The target, a DUF3297 family protein from Acetobacteraceae, poses a problem of mixed chemistry. At this site, leucine, isoleucine and valine side chains lie among charged residues and polar loops, so a binder has to cover nonpolar surface without leaving buried polar groups unpaired.

Target sequence: MTDANLPDRLSTDPSSPFHDAELLARGIGIRFRGAERTNVEEYCVSEGWVRVSLGNKVDRKGKPLTMKLTGPVEPYLREQD

Starting nanobody: QVQLVESGGGLVQPGGSLRLSCAASGIIFSMAIAGWYRQAPGKQRELVARSYPSGRTVYADSVKGRFTISRDNDKSTVYLQMNSLKPEDTAVYYCNIIRYLIGSFGNEDSWGQGTQVTVSS

Computed backbone of the complex, before any changes:
Amino acid sequence: MTDANLPDRLSTDPSSPFHDAELLARGIGIRFRGAERTNVEEYCVSEGWVRVSLGNKVDRKGKPLTMKLTGPVEPYLREQD
Amino acid sequence: QVQLVESGGGLVQPGGSLRLSCAASGIIFSMAIAGWYRQAPGKQRELVARSYPSGRTVYADSVKGRFTISRDNDKSTVYLQMNSLKPEDTAVYYCNIIRYLIGSFGNEDSWGQGTQVTVSS
Repeated sequence: MTDANLPDRLSTDPSSPFHDAELLARGIGIRFRGAERTNVEEYCVSEGWVRVSLGNKVDRKGKPLTMKLTGPVEPYLREQD
Repeated sequence: QVQLVESGGGLVQPGGSLRLSCAASGIIFSMAIAGWYRQAPGKQRELVARSYPSGRTVYADSVKGRFTISRDNDKSTVYLQMNSLKPEDTAVYYCNIIRYLIGSFGNEDSWGQGTQVTVSS
């Protein structure tokens, strides 16, 4: 079955062109390199990366400090209730 | 752990003013949607005002022109300035902080304990 897939790239940053608040509100899970991943701020499936937050650390602009991790990315809808 | 500390409620006469504050910790506030809701006895909780990270604000029709929501990201605090208060504004006011996340089964949707606002002569 080929569902309408989640977007190739999605960001939690409201200022990003890849931000989609309605989609984010539905609950988005990520498997990265085959394992569930938390603290993801942005992903890109075609380029094979996630950006993960470093706890509650922020930059000078108050945005999450992130680290880019490369590997296979599988986003999915948690969609419940 | 997300913690919310609300303050500023109380008893006031009609036409008076109050300023509510909600200080958040344990969350990246600059990326969060911050808002105020209220609930009067026997009624459903209703949105009063909401502040988005972009600077966009939303108000309930019943409070437009009288209430102003604002935020101070440096202090991780959202405010509600309530002017021209009416008896029908009497309710428990709740701070709500939402941060959408990717890759988490626990969404960040936190509520304060509530602060009573009573408007009576």

Numbering is sequential along each chain, not by an antibody scheme. All structures are computed, as is every gain, loss or tie in binding; none is measured.

## Round 1: G26R and R99Y

With G26R in CDR1 and R99Y in CDR3, the nanobody is predicted to bind far more weakly. In the starting design, the Gly26 backbone hydrogen-bonds to target Asn56, and Arg99 forms a salt bridge with target Glu41. The variant cannot be placed reliably. Tyrosine lacks the charge for that bridge, but either substitution could be responsible.

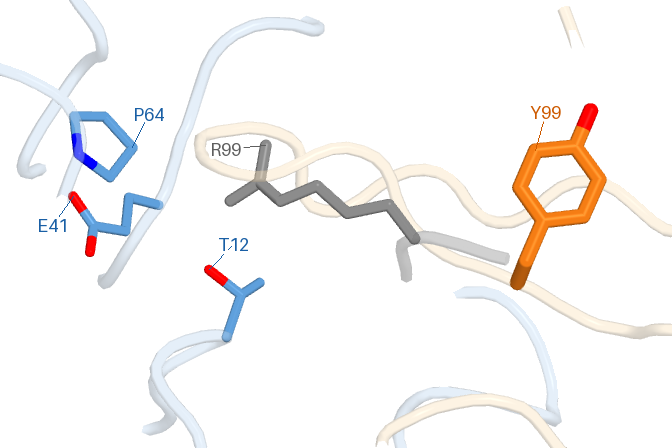
R99Y near target Thr12, Glu41 and Pro64, with the old side chain gray, the new one orange and target residues blue. Throughout, dashed lines are the polar contacts of just the one model drawn; some don't hold up in repeat predictions, and the text doesn't count them.

## Round 2: S30G

S30G in CDR1 leaves predicted binding about the same. Ser30 hydrogen-bonds to the backbone of target Gly62, whereas glycine makes no lasting contact, so that bond seems to be worth little. The starting design remains the running best.

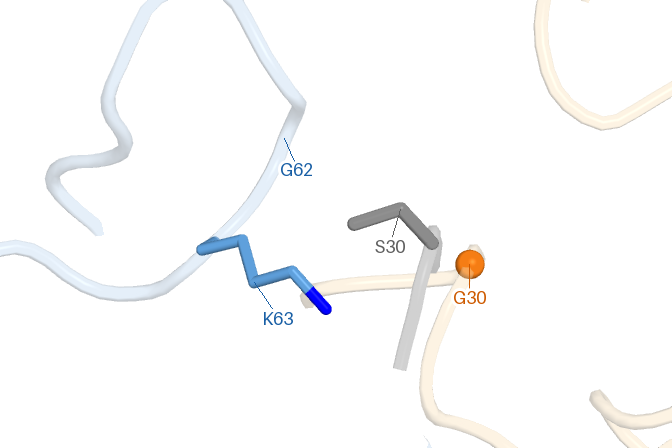
S30G beside target Gly62 and Lys63.

## Round 3: R99M and G103R

R99M with G103R makes the modelled interaction much weaker, and the binding geometry becomes uncertain. Methionine cannot form the salt bridge with target Glu41. Gly103 makes a backbone hydrogen bond with target strand residue Ile28, where a long arginine may not fit.

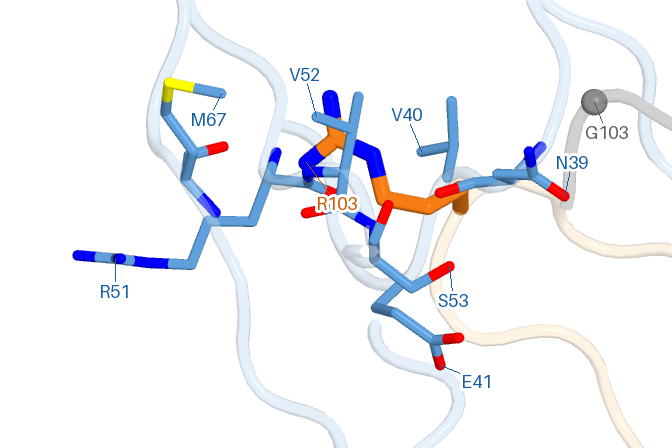
G103R laid onto the earlier pose, near target Asn39, Val40 and Glu41.

## Round 4: I28P and R99L

Combining I28P and R99L gives far weaker predicted binding. Binder Ile28 had rested against target Asn56, Val58 and Pro64, and no dependable complex emerges now. Proline may distort CDR1, while leucine removes the charge facing target Glu41; the effects cannot be separated.

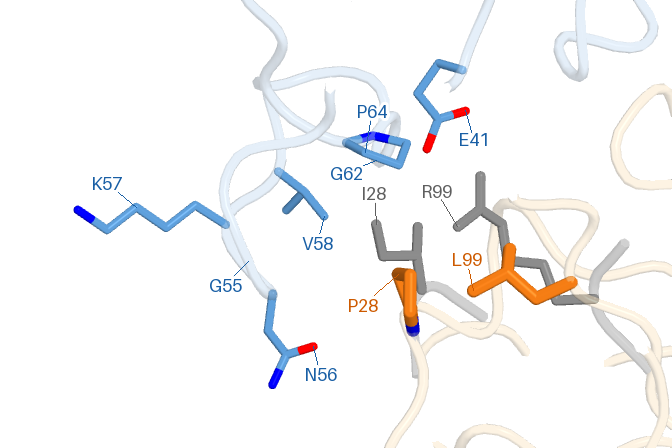
I28P and R99L with target Glu41, Asn56, Val58 and Pro64.

## Round 5: I102H and F105E

After I102H and F105E, the modelled interaction gets much weaker, with no settled geometry. Ile102 had nestled among target Leu10, Thr12, Leu24, Ile28, Ile30, Val40 and Tyr43, pairing backbones with Val40. Phe105 only grazed target Arg78. A polar histidine in that largely hydrophobic pocket is a plausible cause, though not an isolated one.

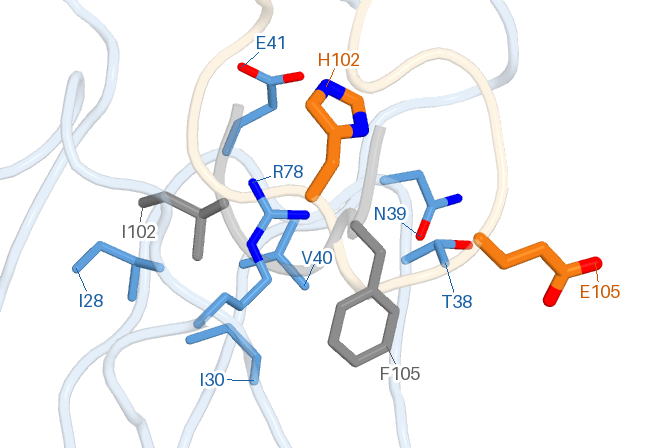
I102H and F105E with target Ile28, Ile30, Val40 and Arg78.

## Round 6: G26I and I27P

The G26I and I27P variant is predicted to bind more weakly. Both positions had met target Asn56, Gly26 through its backbone hydrogen bond and Ile27 only faintly. The new residues may restrict the shape of CDR1, but the variant's placement is too doubtful to tell.

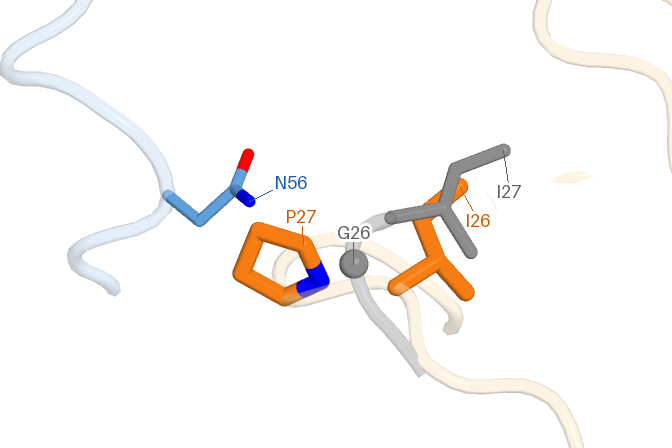
G26I and I27P overlaid on the earlier pose beside target Asn56.

## Round 7: S30D and I102V

Predicted binding falls steeply with S30D and I102V, and no reliable arrangement is found. Valine may underfill the pocket around Ile102, while aspartate brings a charge to where serine bonded with target Gly62. Either could contribute.

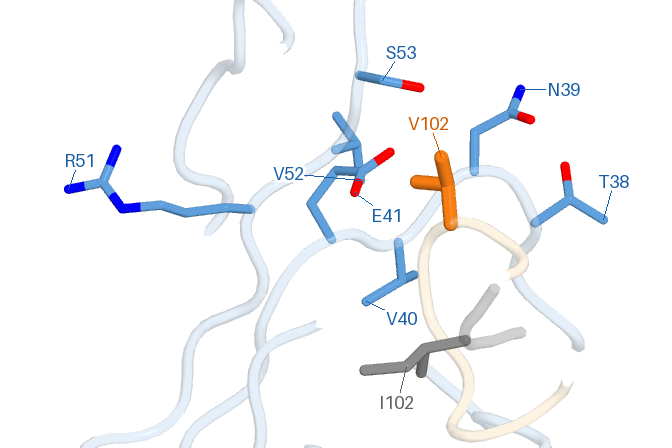
I102V laid onto the earlier pose, near target Thr38, Asn39 and Val40.

## Round 8: Y100F and S104Q

With Y100F and S104Q in CDR3, the design is predicted to bind more tightly and becomes the running best. Phe100 keeps tyrosine's contacts with target Leu24 and Ala25 and adds Ala21, a nonpolar helical patch that plausibly suits a ring without a hydroxyl. Position 104 trades a backbone hydrogen bond to target Arg78 for one to the Arg37 backbone, and now leans against Glu36. The gain belongs to the pair.

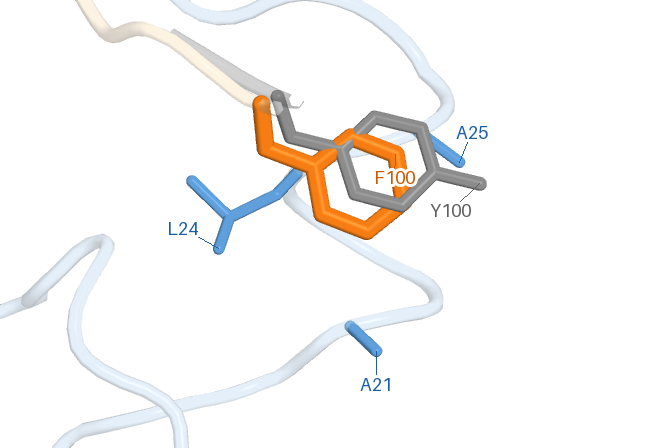
Y100F against target Ala21, Leu24 and Ala25.

## Round 9: S30R and G106K

S30R with G106K weakens the modelled interaction, so neither is kept. Arg30 lies against target Gly62 and hydrogen-bonds to the Lys61 backbone instead of Gly62. Lys106 loses glycine's slight contact with target Arg78, and binder Gln104 loses its bond to target Arg37. Lysine may disturb this end of CDR3, but the contacts do not settle the cause.

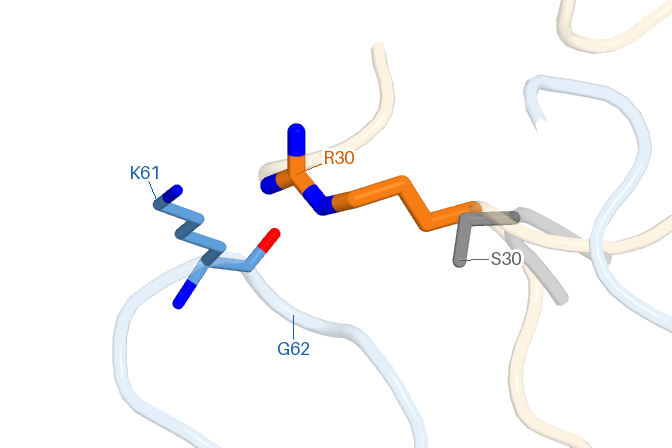
S30R beside target Lys61 and Gly62.

## Round 10: L101D

L101D alone is predicted to bind far more weakly, with no well-defined complex. Leu101 only brushed target Thr12, Ile28, Val40, Glu41 and Arg78. Aspartate is probably costly to shield from water and may be repelled by Glu41, so even a lightly engaged position can be selective.

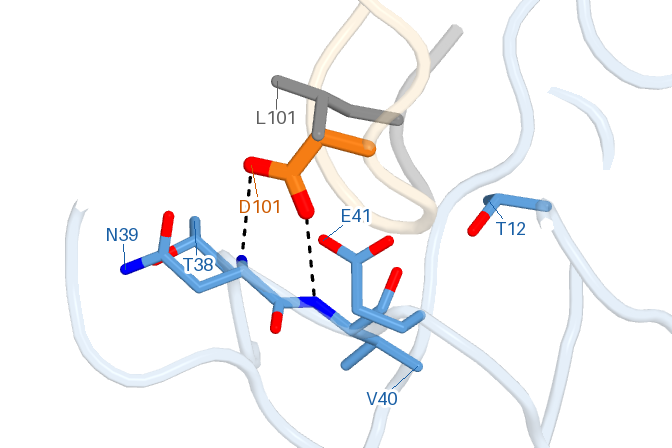
L101D near target Thr12, Val40 and Glu41.

## Round 11: S30R and G103S

Pairing S30R with G103S strengthens the modelled interaction, and both enter the running best. Arg30 rests against target Gly62 in place of serine's hydrogen bond. Ser103 keeps the backbone pairing with target Ile28 but drops glycine's bond to Arg78. Binder Gln104 gains contact with target Thr38 and again loses its Arg37 bond, so that loss alone is unlikely to explain round 9. The partner substitution appears to make the difference, though Arg30's own contribution is unknown.

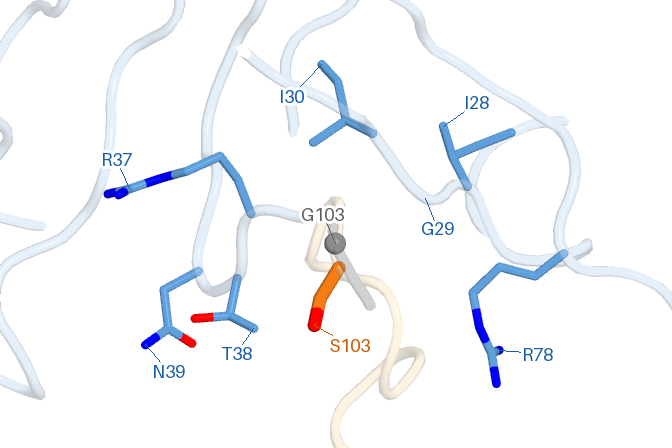
G103S among target Ile28, Arg37, Thr38 and Arg78.

## Round 12: I102Y and S103H

I102Y and S103H together leave predicted binding much weaker and the geometry unresolved. Ile102 and Ser103 had paired with the backbones of target Val40 and Ile28, respectively. Two bulky rings may overcrowd the pocket and prevent that close approach.

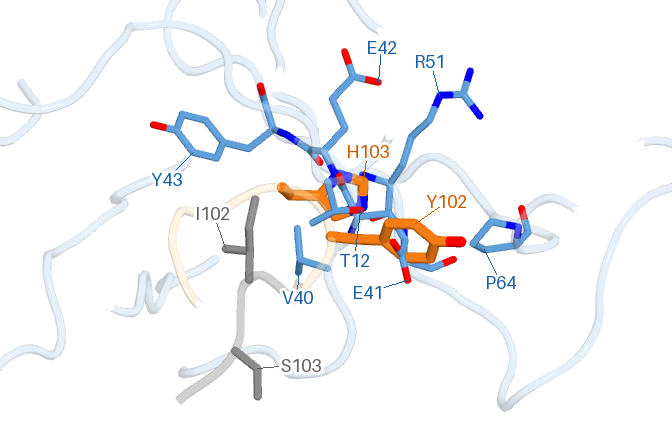
I102Y and S103H overlaid on the earlier pose, near target Thr12, Val40 and Tyr43.

## Round 13: R30Q and F100Y

The modelled interaction gets far weaker with R30Q and F100Y. Gln30 still touches target Gly62 and adds a hydrogen bond to the Lys61 backbone, while Tyr100 meets the same target Ala21, Leu24 and Ala25 as phenylalanine. A penalty for the hydroxyl would agree with round 8, but the contacts do not explain so large a drop.

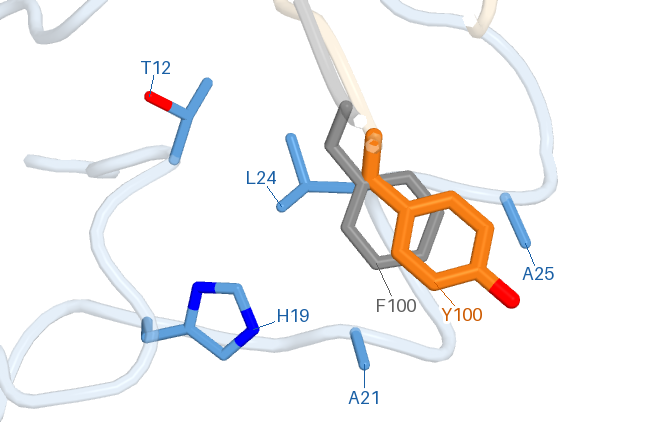
F100Y with target Ala21, Leu24 and Ala25.

## Round 14: R99F

On its own, R99F sharply weakens predicted binding. The variant has no trustworthy placement, and its neutral ring cannot replace the salt bridge to target Glu41. This isolates Arg99 and suggests that its loss also hurt the tyrosine, methionine and leucine variants.

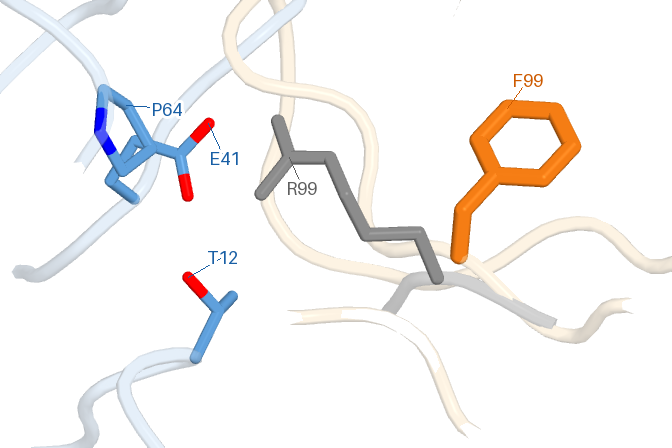
R99F laid onto the earlier pose, near target Thr12, Glu41 and Pro64.

## Round 15: L101I

L101I is predicted to bind more tightly and joins the running best. Leucine's glancing contacts with target Thr12, Ile28, Val40 and Glu41 give way to firmer contact with Asn39. Unlike aspartate, isoleucine keeps the position nonpolar, and branching nearer the backbone may improve the fit.

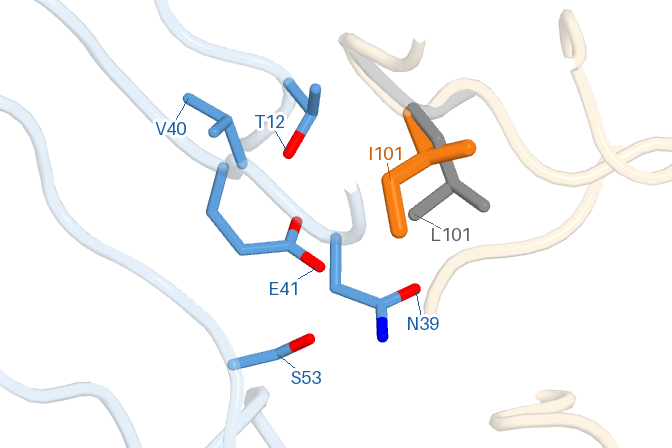
L101I near target Asn39, Val40 and Glu41.

## Round 16: I28L and F105G

With I28L and F105G, the modelled interaction becomes much weaker. Binder Leu28 retains target Pro64 but loses Asn56 and Val58. Phe105, by now lying against target Thr38, gives way to a glycine that merely skims Arg78. Lost packing in either loop could account for the result.

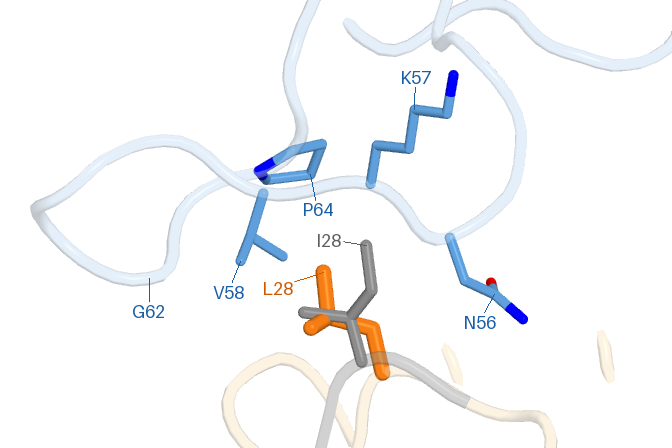
I28L with target Asn56, Val58 and Pro64.

## What the predictions favor

The overall best is the round 15 design, carrying S30R, Y100F, L101I, G103S and S104Q. It is predicted to bind far more tightly than the start, with a confidently modelled interface.

Final sequence: QVQLVESGGGLVQPGGSLRLSCAASGIIFRMAIAGWYRQAPGKQRELVARSYPSGRTVYADSVKGRFTISRDNDKSTVYLQMNSLKPEDTAVYYCNIIRFIISQFGNEDSWGQGTQVTVSS

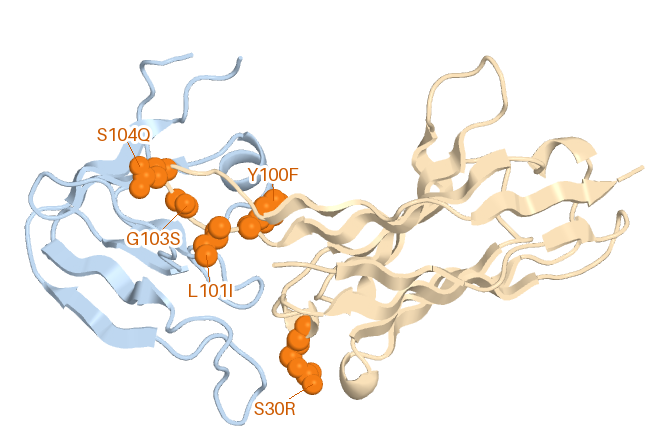
The final complex, with the target pale blue, the binder pale orange and side chains that differ from the start as orange spheres.

The predictions favor a CDR3 with Arg99 opposite target Glu41, a nonpolar Phe100 on the helical patch, Ile101 against target Asn39, and Ile102 in the hydrophobic pocket. The backbones of Ile102 and a small Ser103 pair with the target, while Gln104 and Phe105 cover target Thr38. In CDR1, Gly26, Ile28 and Met31 engage the target's loops, and position 30 can do without its hydrogen bond.

The clearest things to avoid are losing Arg99 and putting an acid at 101. On evidence from paired substitutions only, the predictions also disfavor replacing binder Ile102, Ile28 or Phe105, adding a bulky side chain at 103, and placing proline at 27 or 28.